Stepwise mutation of a minibinder against a DUF2164 domain-containing protein

The starting design is a 90-residue minibinder with an arginine-rich N-terminus, and it has no reliably predicted position on its target, a DUF2164 domain-containing protein. All structures and binding effects described here are computed, not measured.

Target sequence: MTIELDKEVRKEAAASIERYFREKMDEPIGNIAAAGLLSFFLEEIGPVVYNQAVADVQERMKARLEELQARVEELDIEVHEEPFQYWRKFERPHKAK

Starting design: SRRRRRRRRRRILLRQKAQVQGRIRNADFLHGRLMEWATRNYDAAIANGNDSEAQDYLRIMRFGEQFFPELLRQLYARLDEINRELAALS

Each step mutates the reference, meaning the best design so far, and is compared with it.

1. L34F, in the binder's first helix, gives stronger predicted binding and becomes the reference. The complex now has a defined arrangement, with binder Phe34 against target Leu37 and Phe40. The aromatic ring may anchor this hydrophobic patch better than leucine, although there are no dependable earlier contacts for comparison.

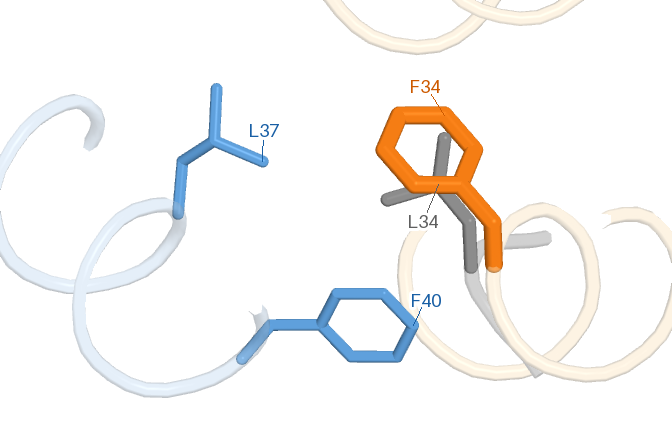
L34F beside target Leu37 and Phe40, with the old side chain in gray, the new one in orange and target residues in blue. In every panel, a dashed line is a polar contact in that particular model; the text follows the consensus of the predictions, so the two can differ.

2. With W37F, one turn further along, predicted binding is about the same, and the reference stands. Both rings rest on target Gly36, Leu37 and Phe40, and binder Ile60 gains a contact with target Leu37. The smaller ring appears sufficient to cover this surface.

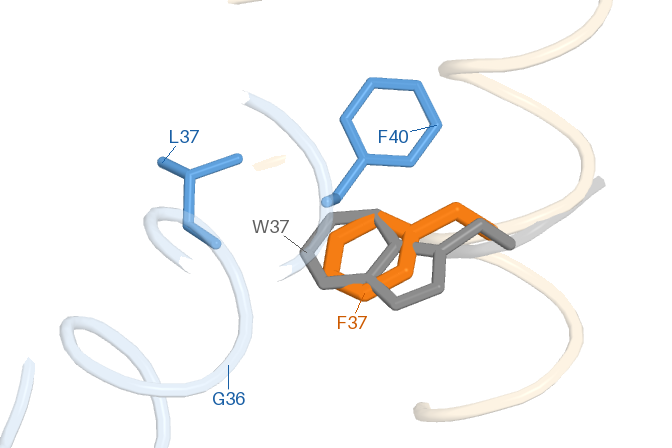
W37F with target Gly36, Leu37 and Phe40.

3. D56S, in the second helix, makes little difference to predicted binding and is not kept. Like the binder's Asp56, serine touches target Ile29 and hydrogen-bonds to the backbone of Gly30, suggesting that a charge is unnecessary here. Its contact with target Ala33 is lost, while binder Arg59 reaches target Pro28.

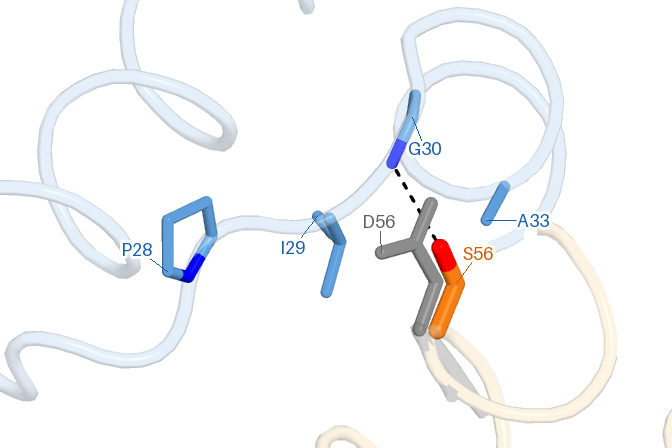
D56S with target Pro28, Ile29, Gly30 and Ala33.

4. N26I and R62T together make predicted binding far weaker, and both are discarded. In the reference, binder Asn26 lies against target Val48 and hydrogen-bonds to Gln52, while binder Arg62 forms a salt bridge with target Glu27. Neither replacement can reproduce those polar interactions, and the mutant cannot be placed reliably. Either mutation could be responsible.

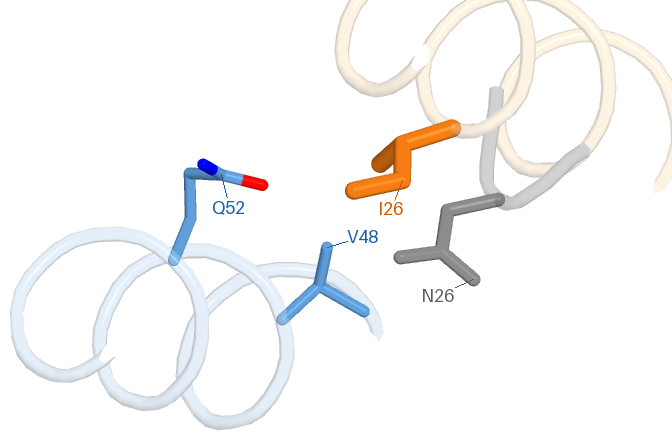
N26I with target Val48 and Gln52.

5. R23Y with Q55R yields stronger predicted binding, and both enter the reference. On the first helix, Tyr23 replaces arginine's salt bridge to target Asp56 with a hydrogen bond and adds packing against target Gln52. Binder position 55 has no persistent target contact in either form, though nearby Arg59 now meets target Pro28. Tyrosine's ring and polar tip offer a plausible explanation, but the two mutations are not separated.

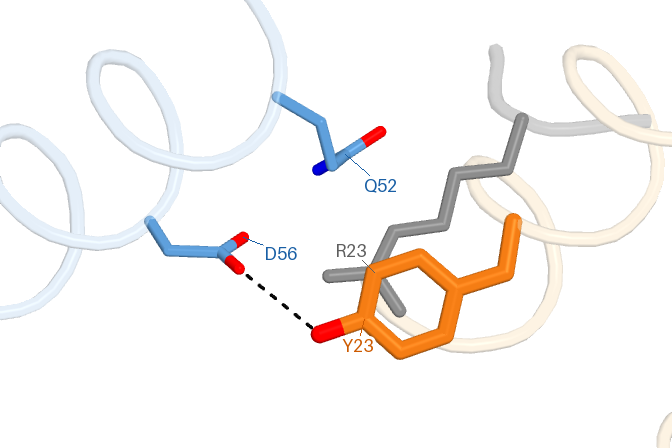
R23Y with target Gln52 and Asp56.

6. After R59Q and P69G, both in the second helix, predicted binding is stronger, and the pair is carried forward. Binder Gln59 keeps arginine's contact with target Glu27 but leaves Pro28 and Ile29 for Phe21, giving up a backbone hydrogen bond. Binder Arg8, Ile60 and Phe63 gain contacts with target Glu67, Ala33 and Phe41, respectively, while binder Arg62 loses its bridge to Glu27. Position 69 does not engage the target, but removing proline might let the helix settle differently. Neither mutation can be credited alone.

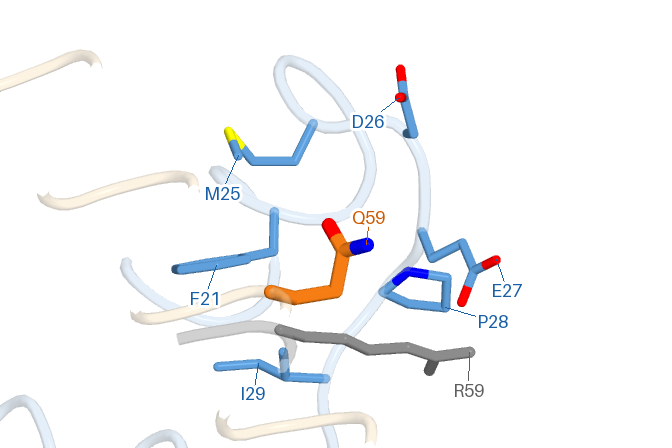
R59Q with target Phe21 and the loop from Met25 to Ile29.

7. Combining R4K and L30F leaves predicted binding far weaker, so the reference is retained. Binder Lys4 lacks arginine's salt bridge to target Glu74. Binder Phe30 keeps leucine's contacts with target Ile45 and Val48 and adds Glu44, yet Arg8, Tyr23 and Asn26 on the same binder helix each lose a contact. The larger ring may displace the helix, or the lost bridge may loosen its end.

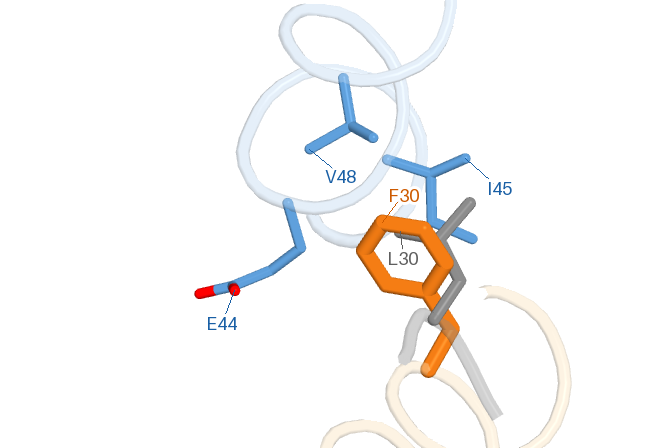
L30F with target Glu44, Ile45 and Val48.

8. R33V and F63M also give far weaker predicted binding and are dropped. Binder Val33 still touches target Phe40 but cannot replace arginine's salt bridge to Glu44. On the second helix, Phe63 sits among target Tyr20, Phe21, Met25 and Phe41, whereas methionine loses Tyr20 and Phe41 and picks up Leu37. Binder Phe34 and Ile60 lose contacts too. The missing charge pair, the reduced aromatic packing or both could account for the decline.

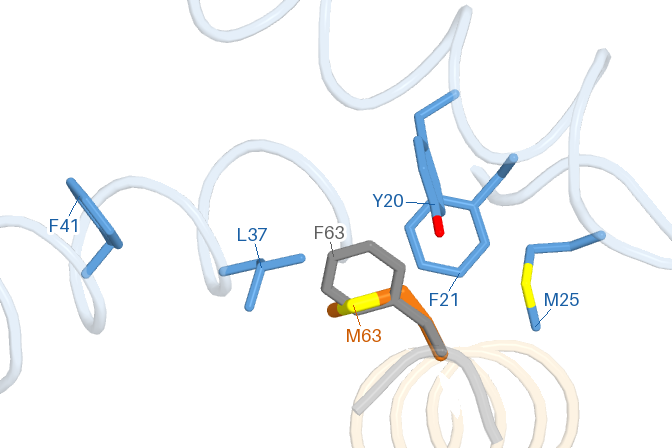
F63M with target Tyr20, Phe21, Met25, Leu37 and Phe41.

9. L71W, in the second helix, produces stronger predicted binding and is adopted. Binder Leu71 has no lasting contact with the target, whereas tryptophan reaches target Ile45 and Val49. Its large indole probably extends the hydrophobic interface across a gap that leucine cannot span. Farther away, binder Arg8 and Ile12 gain packing, Gln19 and Arg33 each lose a contact, and Arg15 approaches the like-charged target Lys62.

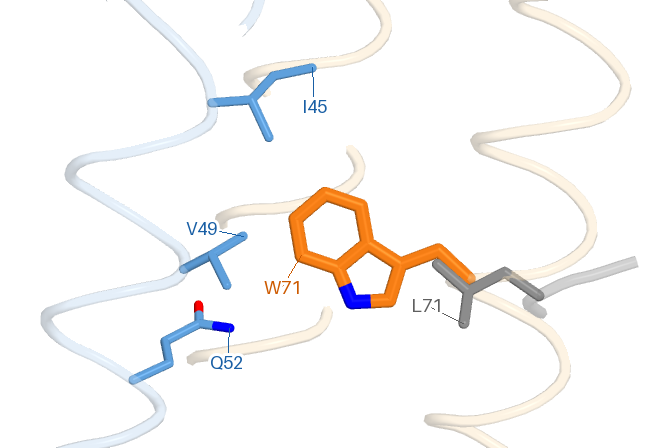
L71W with target Ile45, Val49 and Gln52.

10. With Y23L, predicted binding is weaker, so tyrosine stays. Leucine still lies against target Gln52 but loses the packing on target Asp56 and the hydrogen bonds to Asp56 and the Gln52 backbone. Binder Arg78 also loses its salt bridge to that aspartate. This polar site seems to reward a side chain that can both pack and hydrogen-bond.

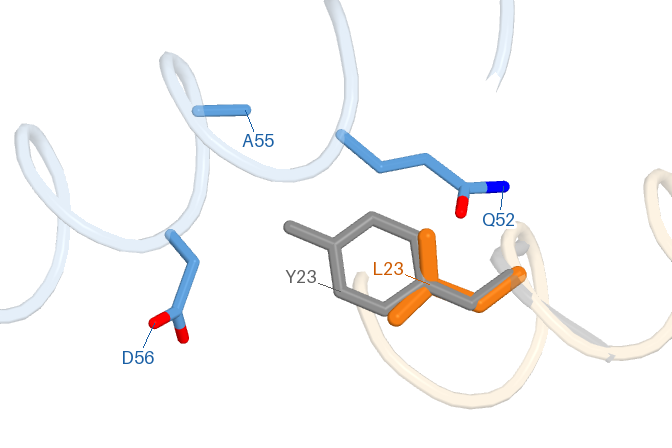
Y23L with target Gln52, Ala55 and Asp56.

11. R8H, near the binder's N-terminus, leaves predicted binding essentially unchanged and is not adopted. Arg8 contacts target Ala70 and forms a salt bridge with Glu67, while histidine instead rests on target Glu66 and hydrogen-bonds to its backbone. One set of contacts may compensate for the other.

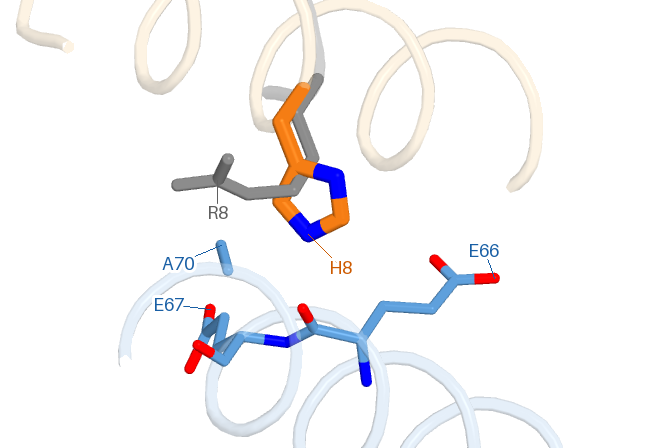
R8H with target Glu66, Glu67 and Ala70.

12. I12V plus R78K gives predicted binding similar to that of the reference, which stands. Binder Ile12 lies against target Ala63, Glu66 and Glu67, whereas the shorter valine only grazes this helix. Binder Lys78 does not maintain arginine's salt bridge to target Asp56. Neither interaction appears essential.

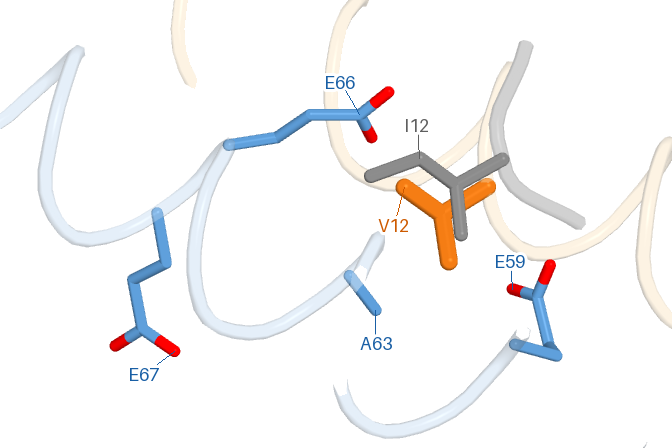
I12V with target Glu59, Ala63, Glu66 and Glu67.

13. R78E, a charge reversal in the second helix, has no clear effect on predicted binding and is set aside. The salt bridge to target Asp56 disappears, and glutamate finds no regular partner. This single mutation supports the inference that the bridge contributes little.

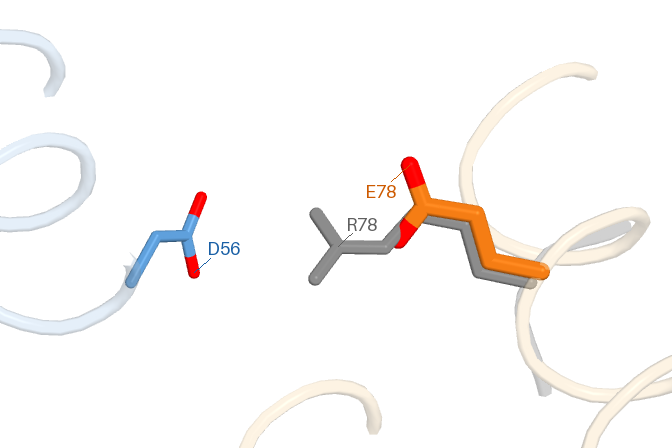
R78E with target Asp56.

14. Under I12M, predicted binding again stays level, and the reference is unchanged. Methionine retains only target Ala63 among isoleucine's partners, and binder Arg8 loses its salt bridge to target Glu67. As with valine, looser packing at position 12 seems to be tolerated.

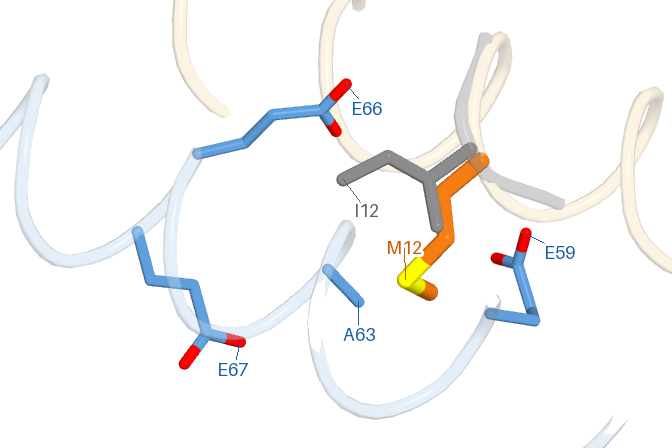
I12M with target Glu59, Ala63, Glu66 and Glu67.

15. R15I and R78I result in weaker predicted binding, and neither is kept. Binder Arg15 bridges target Glu59 and Glu66 despite the nearby Lys62, whereas isoleucine merely brushes Glu59 and Ala63. Binder Ile78 loses the bridge to target Asp56, and Arg8 and Ile12 lose packing, although some contacts form elsewhere. Because position 78 tolerates other replacements, losing Arg15 is the likelier cause, but an effect specific to Ile78 is not excluded.

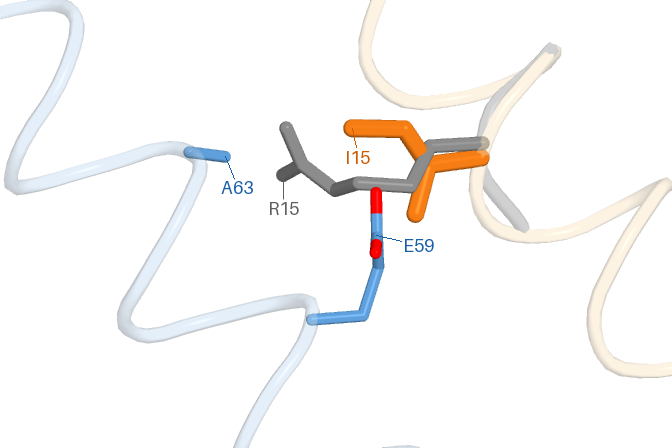
R15I with target Glu59 and Ala63, with the old binder superimposed on the new pose.

16. N26F alone makes predicted binding far weaker and is rejected. Phenylalanine keeps the contact with target Val48 but loses the hydrogen bond to Gln52, and binder Arg8 and Ile12 lose packing farther along the first helix. Together with step 4, this suggests that the site suits a small polar residue better than a bulky hydrophobic one.

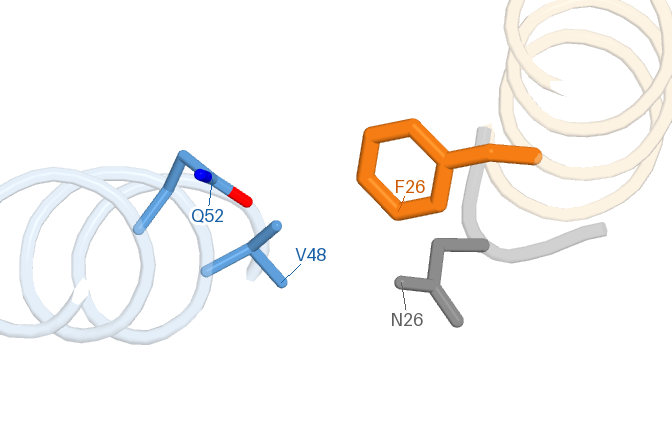
N26F with target Val48 and Gln52.

17. With Q59K, predicted binding is about the same, and glutamine remains. Lysine keeps the contacts with target Phe21 and Glu27, adds Ile29 and hydrogen-bonds to the Pro28 backbone. Meanwhile, binder Arg62 switches its salt bridge from target Asp26 to Glu27, and binder Gln66 leaves target Met25. Since lysine is tolerated, removal of positive charge is unlikely to explain the gain in step 6 by itself.

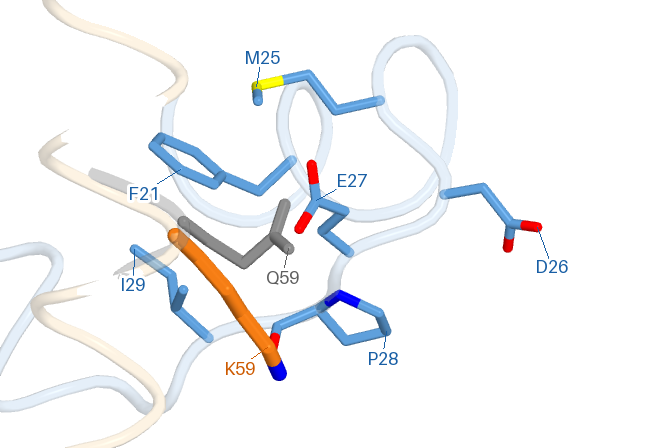
Q59K with target Phe21 and the loop from Met25 to Ile29.

The best design overall is the reference established in step 9, carrying R23Y, L34F, Q55R, R59Q, P69G and L71W. Its predicted binding is far stronger than that of the starting design, and its interface is modelled with confidence.

Final design: SRRRRRRRRRRILLRQKAQVQGYIRNADFLHGRFMEWATRNYDAAIANGNDSEARDYLQIMRFGEQFFGEWLRQLYARLDEINRELAALS

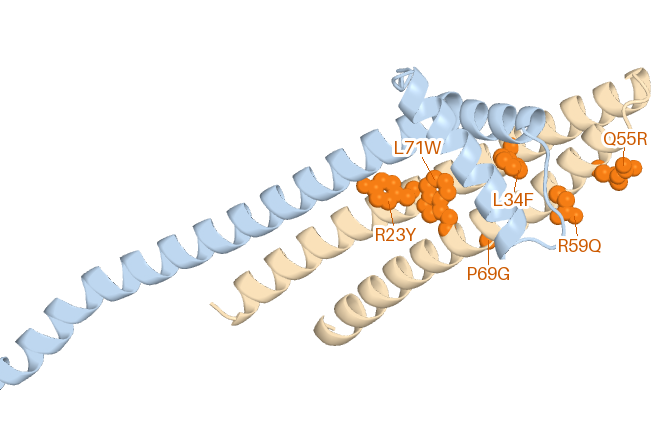
The final complex, with the target in pale blue, the binder in pale orange and side chains that differ from the start as orange spheres.

The predictions favor a binder whose two helices cover the target's hydrophobic surface with aromatic side chains. The clearest cases are binder Phe34 on target Leu37 and Phe40, and binder Trp71 on target Ile45 and Val49. Binder position 37 accepts either tryptophan or phenylalanine. Around target Gln52 and Asp56, the predictions favor hydrogen-bonding residues, namely binder Tyr23 and the small Asn26, and disfavor purely hydrophobic replacements.

Paired mutations give less certain support for binder Phe63 in the target's aromatic cluster, for leucine over phenylalanine at binder position 30, and for binder Arg15 and Arg33 opposite target glutamates. Exchanging those arginines for aliphatic residues is best avoided. Binder positions 8, 12, 56, 59 and 78 each accept at least one alternative with little predicted effect, so gaining or losing a contact there need not change predicted binding.